Designing an antibody against a DUF4258 protein

An arginine stands out among the glutamates on one face of the target, a DUF4258 domain-containing protein from Alphaproteobacteria. The binder is an antibody Fv that reaches this face of strands and loops. All structures and effects on binding described here are computed estimates, and none has been checked by experiment.

Target sequence: MKPIVFAPQAPFKIAQRRLWSTWVERCVRQPDWIENDPTDPTVERRFAVIPEHDARVLRVAVRETEREFFVISAFFDRGARKRHAAKHL

Starting antibody: VH: QVQLVESGGGVVQPGRSLRLSCASSGFNVSDASIHWVRQPPGKGLEWVAFIKLGRGNKYYSDSVKGRFTISRDNSKNTVYLQMNSLRAEDTALYYCARLGIDRFGPEGLDYWGQGTLVTVSS VL: EIVLTQSPSSLSASVQDRVTITCRASQVIGRFLAWFQQKPGKAPKLLIYAADSLHSGVPSRFRGSGSGTDFTLTISSLQPEDFATYYCQQLGSNPSTFGGGTKVDIK

A model of the two together, with the target as the first chain:
């Protein structure tokens, strides 16, 4: 299993936003859906619904390499559910 | 040691099909993005298709979209290019190449095979 | 698709000359541009990635610069082994694309 590695600022932001590491790991390893990053095609936006936190959608920006998942950012994305539904109409 | 070897090229008539193989060694093929790049004789490089590492999202040039399909077989460590409805303008030397990616972004196509020649003529 | 326009399409230069090749993108691609050298009968060889990062084993006379849409490959002192065709490739937008190439003849 590839390790999950965090960008230098990411652990601080994750703690500041009161996100659990298990939520971030789940989103990285078992996303509910994925979008390409609009500015860097090597980066994916991975999304997971977090049932234990009011079914909010966690968004994780991650770059997968041969050796690792490199996490750039993580936060709850209030618009993600609507955007996802609109793309699949 | 990373190595890529293309095979499956040949001479075919227009409208026929060929399947190219890119056999990889020295890495797991699902851990890298694999690109197909072609070069018509005496001409420049033309990007054709790639399959993304991990989940395997696929991308195609407009010139081949709808006719070519890229795929990956992890058990054989091989990427394929299925070429249907071949045209004379598809005549080229077909390379596969590996895209290196680190935590800072793409490192470019560092490992290339030798190429396999596809000739589409009547 | 993003069009890459290389200029010049060909040039002739003497050993020790400074050679400059440009690559212009039809839209912004950031800095994810690579440069390749190709000699007759060989696969392309990566020289520069991420606009200005020298690939391992490439001589330091090769330098890349630029960002956004305008990129340059410079050979500071042309050597006999630098006779080749040079290509740029953008990796800032899917699908990826190549420039048309620049042939460098050494006199």

The prefixes H: and L: mark the antibody's heavy and light chains, and unprefixed residues belong to the target. Numbering runs sequentially along each chain and follows no antibody scheme.

That arginine is Arg63, which meets CDR-H3 in the starting model. CDR-H2 lies along Ile34, Asn36 and Glu44, CDR-H1 sits by Lys2 and Glu66, and the light chain approaches the loop holding Asp40 and Pro41. Each design is built on the best one so far, called the reference, and compared with it.

1. H:Asn57 grazes Asn36 and Glu44, while L:Asn94 just reaches Pro41. What happens with two nonpolar substitutions, H:Asn57 to Leu and L:Asn94 to Val? Result: The design scores level with the reference, and neither is kept. The valine packs on Pro41, but the leucine stays marginal. Elsewhere, added packing on Asn36, Thr42 and Glu68 may offset a lost salt bridge between H:Arg98 and Glu66.

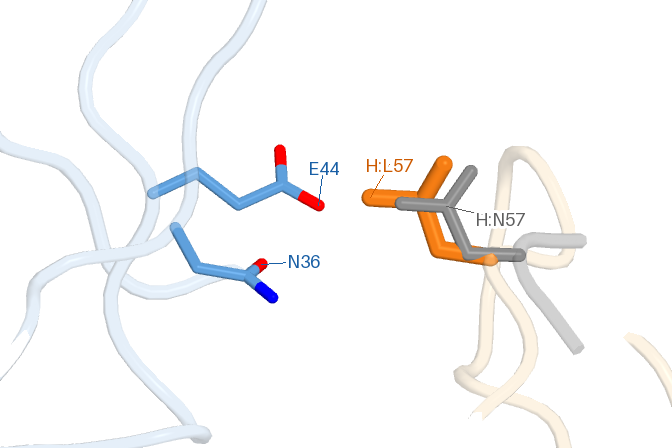
H:Asn57 to Leu beside Asn36 and Glu44, with the old side chain gray, the new one orange and the target's residues blue. In every panel, a dashed line is a polar contact in that particular model; some don't hold up in repeat predictions, and the text doesn't count them.

2. H:Tyr59 in CDR-H2 hydrogen bonds to Asn36. How does H:Tyr59 to Pro fare together with L:Asn94 to Tyr, at the edge of Pro41? Result: It scores far below the reference, and the model cannot place the antibody reliably. Proline lacks the hydroxyl and constrains the backbone, making it a plausible cause, though this pair cannot separate the two substitutions.

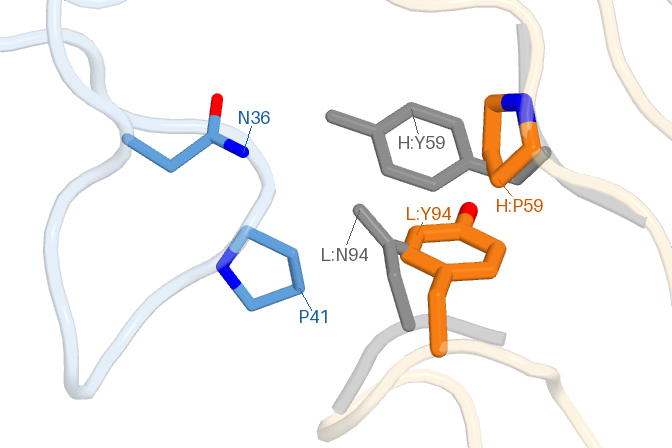
H:Tyr59 to Pro and L:Asn94 to Tyr, laid onto the earlier pose beside Asn36 and Pro41.

3. H:Arg103 in CDR-H3 forms a salt bridge with Glu68, packs on Phe70 and hydrogen bonds through its backbone to Arg63. L:Ser93 only brushes Pro41. What comes of H:Arg103 to Lys with L:Ser93 to Leu? Result: This design falls far below the reference and has no dependable pose. Lysine keeps the charge but lacks the flat guanidinium group, which may be needed to engage Glu68 and Phe70 together. The leucine could also be responsible.

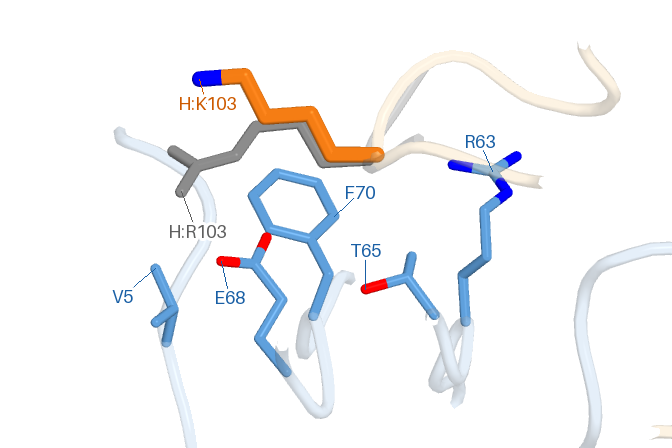
H:Arg103 to Lys near Arg63, Glu68 and Phe70.

4. H:Ile101, also in CDR-H3, packs on Arg63. What does H:Ile101 to Ser do? Result: It scores below the reference, with the antibody's placement left uncertain. An arginine's hydrocarbon stem offers a surface for nonpolar packing, and serine is probably too small and polar to use it.

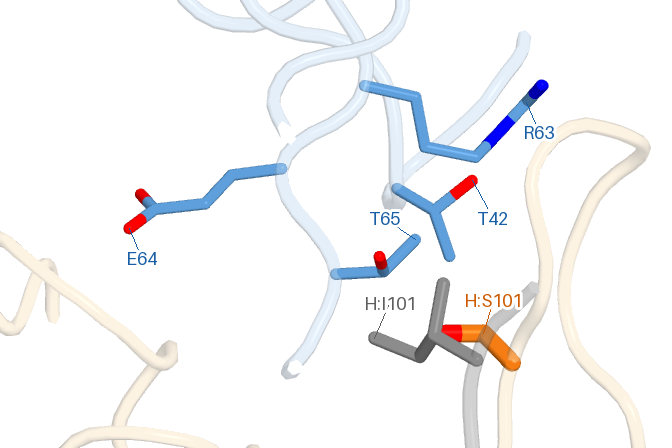
H:Ile101 to Ser near Thr42, Arg63, Glu64 and Thr65.

5. H:Gly100 makes no consistent contact, and H:Asp102 lightly touches Arg63 and Thr65. How do H:Gly100 to Tyr and H:Asp102 to Thr compare? Result: The pair scores above the reference, and both carry forward. The tyrosine only skims Glu66, and the threonine is as peripheral as the aspartate was. H:Arg55 gains a salt bridge to Glu44 while H:Arg98 loses its own to Glu66. These contacts offer no clear explanation, though a change in loop shape is possible.

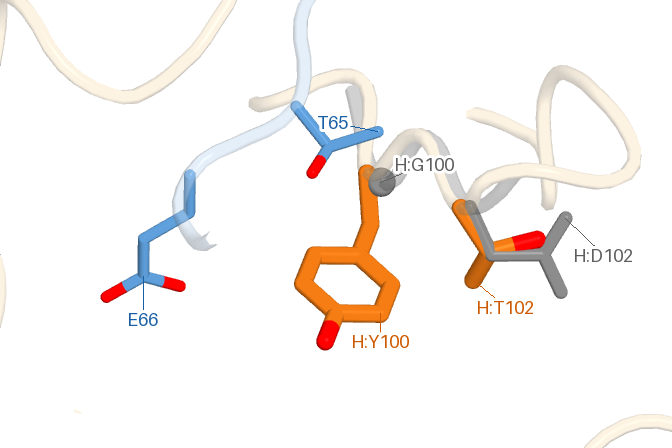
H:Gly100 to Tyr and H:Asp102 to Thr beside Thr65 and Glu66.

6. H:Tyr59 now packs on Asn36 as well as hydrogen bonding to it. What follows from H:Tyr59 to Ile? Result: The score is essentially unchanged, and tyrosine stays. Isoleucine loses the hydrogen bond and hardly reaches Asn36, so that bond appears dispensable in this setting.

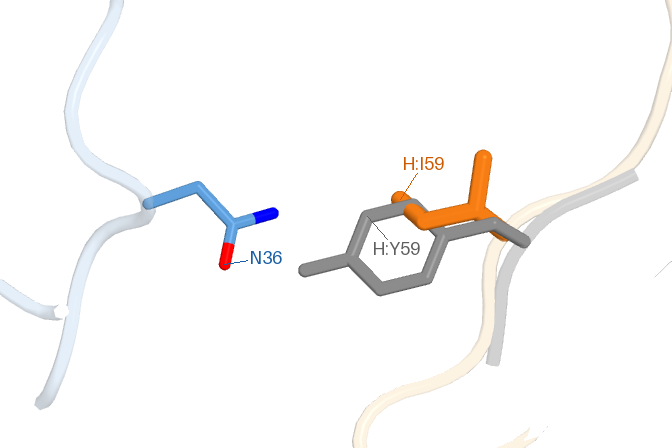
H:Tyr59 to Ile beside Asn36.

7. H:Arg103 still engages Arg63, Glu68 and Phe70. What about H:Arg103 to Trp on its own? Result: The design lands far below the reference. Tryptophan preserves the backbone hydrogen bond and the packing on Phe70, but has no charge to offer Glu68. The salt bridge probably matters, and since the design with lysine also fell, arginine's shape may count too.

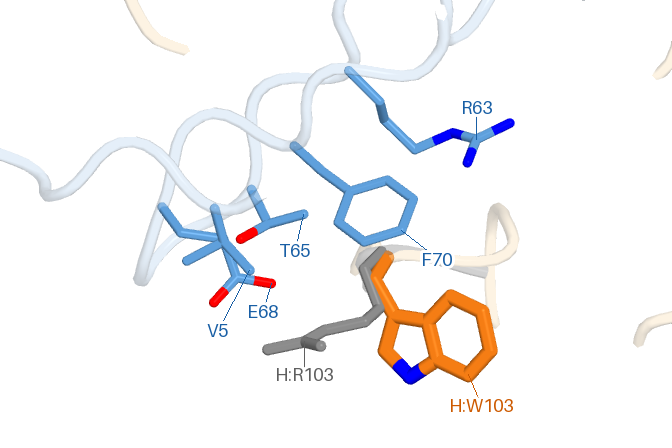
H:Arg103 to Trp near Arg63, Glu68 and Phe70.

8. L:Asn94 in CDR-L3 remains at the fringe of Pro41. How does L:Asn94 to Tyr do alone? Result: It roughly ties with the reference and is not kept. The ring packs on Pro41, and H:Arg55 no longer sits near the like-charged Arg46, yet no predicted benefit follows. This tolerance points to the proline as the trouble in design 2, although the reference has since changed.

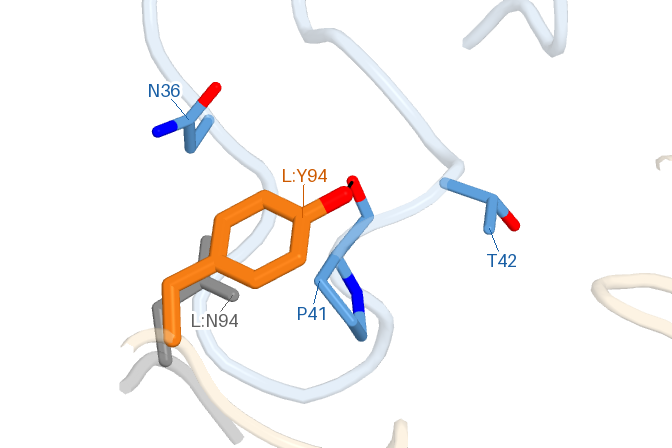
L:Asn94 to Tyr near Asn36, Pro41 and Thr42.

9. H:Phe104 brushes Arg63, and L:Gly30 in CDR-L1 has no lasting contact. What is the effect of H:Phe104 to His with L:Gly30 to Lys? Result: Scoring above the reference, this design replaces it, with both substitutions retained. The lysine packs on Asp40 and forms a salt bridge with it, while the histidine still only brushes Arg63. A positive charge beside that acidic loop is a plausible reason, but neither substitution is tested alone.

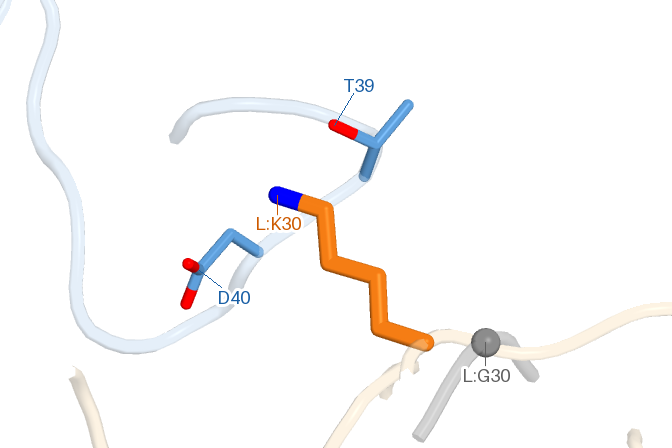
L:Gly30 to Lys beside Thr39 and Asp40.

10. H:Thr102 grazes Arg63 and Thr65, and H:Gly105 grazes Thr42 and Arg63. Where do H:Thr102 to Asp and H:Gly105 to Asn leave the design? Result: It scores far below the reference. The aspartate keeps the same faint contacts, the asparagine has no stable partner, and L:Lys30 loses its salt bridge to Asp40. Glycine allows backbone angles that other residues resist, so replacing it may distort CDR-H3.

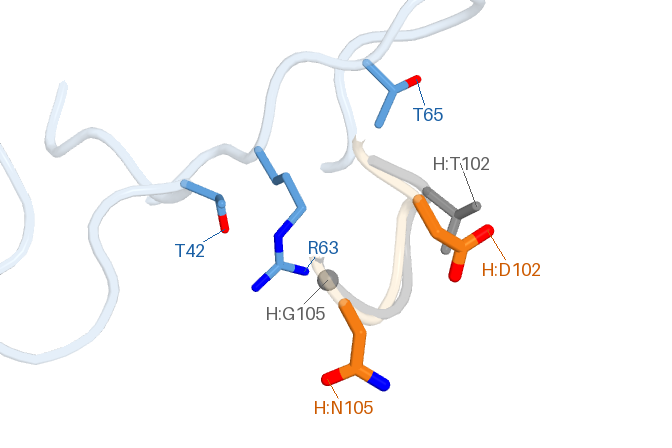
H:Thr102 to Asp and H:Gly105 to Asn near Thr42, Arg63 and Thr65.

11. With the same light contacts on Arg63 and Thr65 to begin with, what does H:Thr102 to Asp do by itself? Result: The score hardly moves, nor do the contacts, and threonine remains. That implicates H:Asn105 in design 10, alone or in combination. It also suggests that removing the aspartate was not the main gain in design 5.

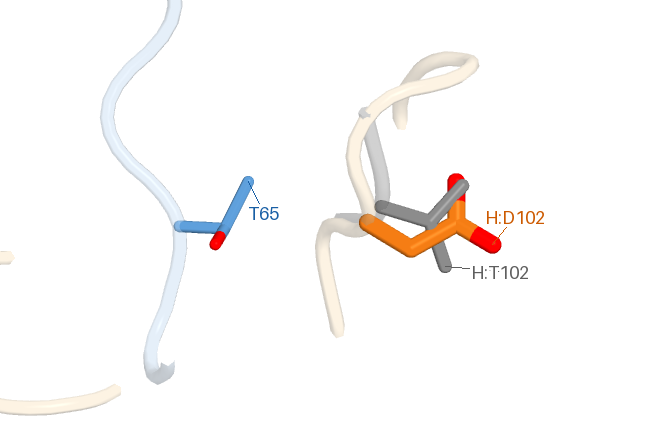
H:Thr102 to Asp beside Thr65.

12. H:Tyr59 bonds to and packs on Asn36, while L:Lys30 lies against Asp40 in a salt bridge. How do H:Tyr59 to Arg and L:Lys30 to Arg perform? Result: Together they score below the reference. H:Arg59 packs on Asn36 without the hydrogen bond. L:Arg30 keeps the salt bridge but comes near Arg63, where like charges may repel. H:Asn57 gains a hydrogen bond to Glu44, but H:Arg55 loses its salt bridge there, and contacts with Pro41 are lost. Either substitution could contribute.

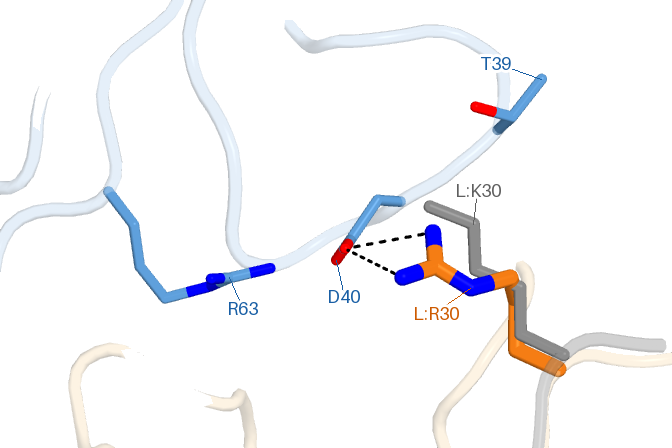
L:Lys30 to Arg near Thr39, Asp40 and Arg63.

13. H:Ile101 now packs on both Thr42 and Arg63, and L:Lys30 pairs with Asp40. What happens with H:Ile101 to Asn and L:Lys30 to Thr? Result: The score drops far below the reference. The asparagine merely skims Glu64 and Thr65, the threonine just reaches Thr39, and the H:Arg55 salt bridge to Glu44 disappears. Losing nonpolar packing and a charge pair together probably explains the fall, and it echoes the serine of design 4.

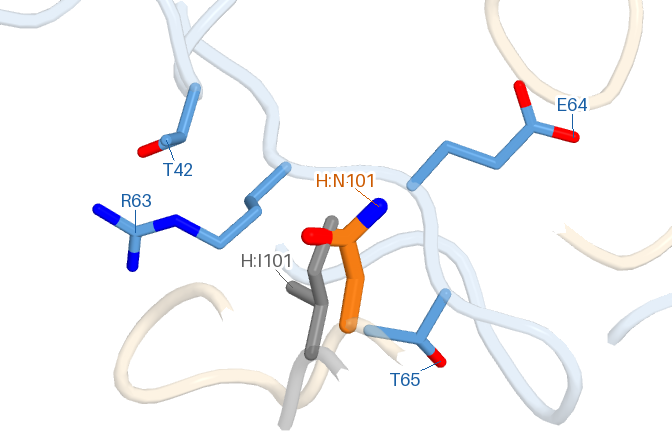
H:Ile101 to Asn near Thr42, Arg63, Glu64 and Thr65.

14. H:Ala32 in CDR-H1 makes no regular contact with the target. What does H:Ala32 to His bring? Result: It scores above the reference and is carried forward. The histidine packs on Glu66, although H:Tyr59 stops packing on Asn36 and L:Asn94 on Pro41. A larger, polar ring probably suits this acidic loop residue, reaching where alanine cannot.

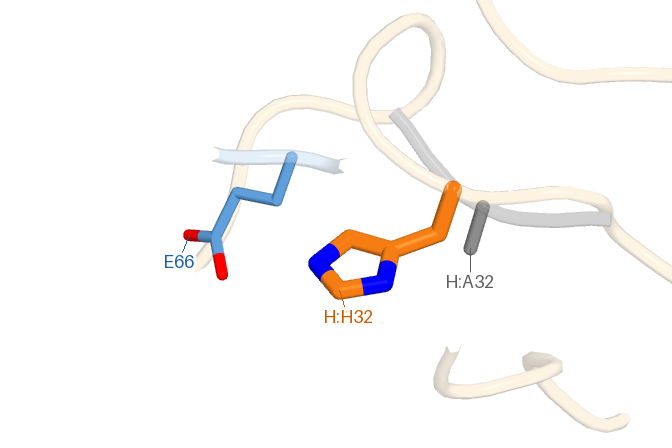
H:Ala32 to His beside Glu66.

15. H:Gly105 lies lightly against Thr42 and Arg63, and H:Pro106 packs on Thr42. How does CDR-H3 respond to H:Gly105 to Phe and H:Pro106 to Arg? Result: The design scores far below the reference. Phenylalanine packs on Arg63, L:Phe32 picks up Pro41, and H:Asp31 no longer sits near the like-charged Glu66, but the arginine finds no steady partner. The loss of packing on Thr42, or of a turn shaped by glycine and proline, may outweigh those gains.

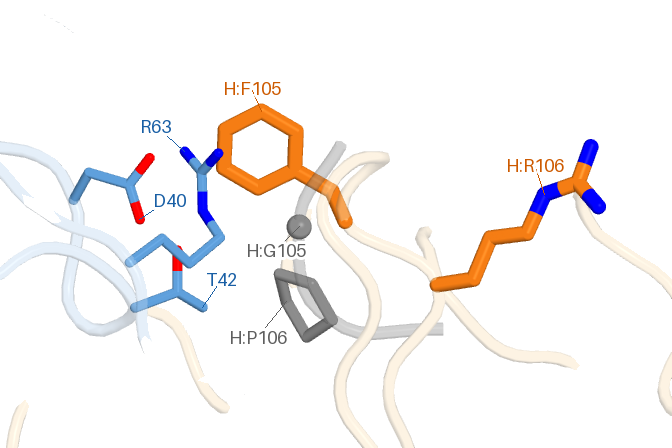
H:Gly105 to Phe and H:Pro106 to Arg near Asp40, Thr42 and Arg63.

16. H:Tyr59 retains its hydrogen bond to Asn36, and L:Asn94 grazes Pro41. What do H:Tyr59 to Leu and L:Asn94 to Ser yield? Result: This pair comes in below the reference. The leucine loses touch with the target, while the serine stays marginal. CDR-H2 contacts shift, with H:Lys52 bonding to Asn36, H:Asn57 bonding to Glu44 and H:Arg55 packing on Pro31. Since isoleucine was tolerated earlier, the missing hydrogen bond is an incomplete explanation.

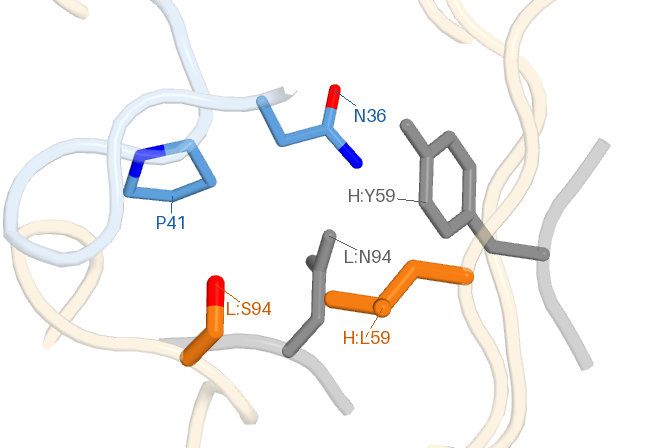
H:Tyr59 to Leu and L:Asn94 to Ser beside Asn36 and Pro41.

17. Starting from that same hydrogen bond to Asn36, how does H:Tyr59 to Lys fare? Result: It scores below the reference. The lysine scarcely meets Asn36. H:Lys52 gains hydrogen bonds to Asn36 and the Val43 backbone, and H:Phe50 packs on Pro41, but H:His32 leaves Glu66 and L:Phe32 leaves Asp40. The antibody may be shifting at the expense of contacts across the site.

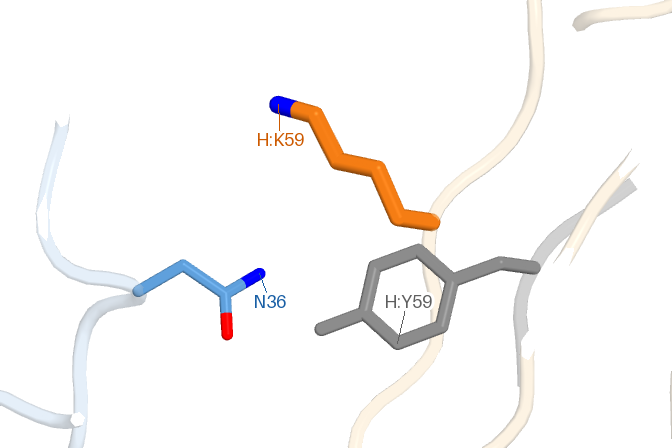
H:Tyr59 to Lys beside Asn36.

The best overall is design 14, which scores far above the starting antibody, with moderate confidence in its predicted interface. It carries H:Ala32 to His, H:Gly100 to Tyr, H:Asp102 to Thr, H:Phe104 to His and L:Gly30 to Lys.

Final antibody: VH: QVQLVESGGGVVQPGRSLRLSCASSGFNVSDHSIHWVRQPPGKGLEWVAFIKLGRGNKYYSDSVKGRFTISRDNSKNTVYLQMNSLRAEDTALYYCARLYITRHGPEGLDYWGQGTLVTVSS VL: EIVLTQSPSSLSASVQDRVTITCRASQVIKRFLAWFQQKPGKAPKLLIYAADSLHSGVPSRFRGSGSGTDFTLTISSLQPEDFATYYCQQLGSNPSTFGGGTKVDIK

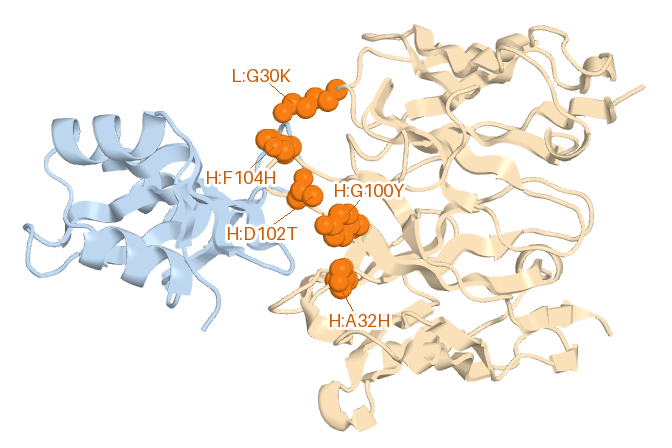
The final complex, with the target pale blue, the antibody pale orange and the side chains that differ from the start shown as orange spheres.

The predictions favor an interface built around CDR-H3, with arginine at H:103 engaging Glu68 and Phe70, and nonpolar isoleucine at H:101 against Arg63. They also favor keeping H:Gly105 and H:Pro106 by Thr42, though neither is changed alone. Histidine at H:32, packing on Glu66, is the only gain isolated to one substitution. Lysine at L:30 appears to suit the Asp40 loop, but in the final model it packs on Thr39 without the salt bridge.

H:Lys52 pairing with Glu44, H:Leu53 on Glu64 and Thr65, H:Arg55 on Ile34 and L:Phe32 on Asp40 complete the interface, with their importance untested. Tyrosine is the safest choice at H:59, while H:102 and L:94 show some tolerance. Like charges remain close between H:Asp31 and Glu66 and between H:Arg55 and Arg46. The predictions argue against small polar residues at H:101, replacing H:Arg103, adding bulk at H:105, and proline or a positive charge at H:59.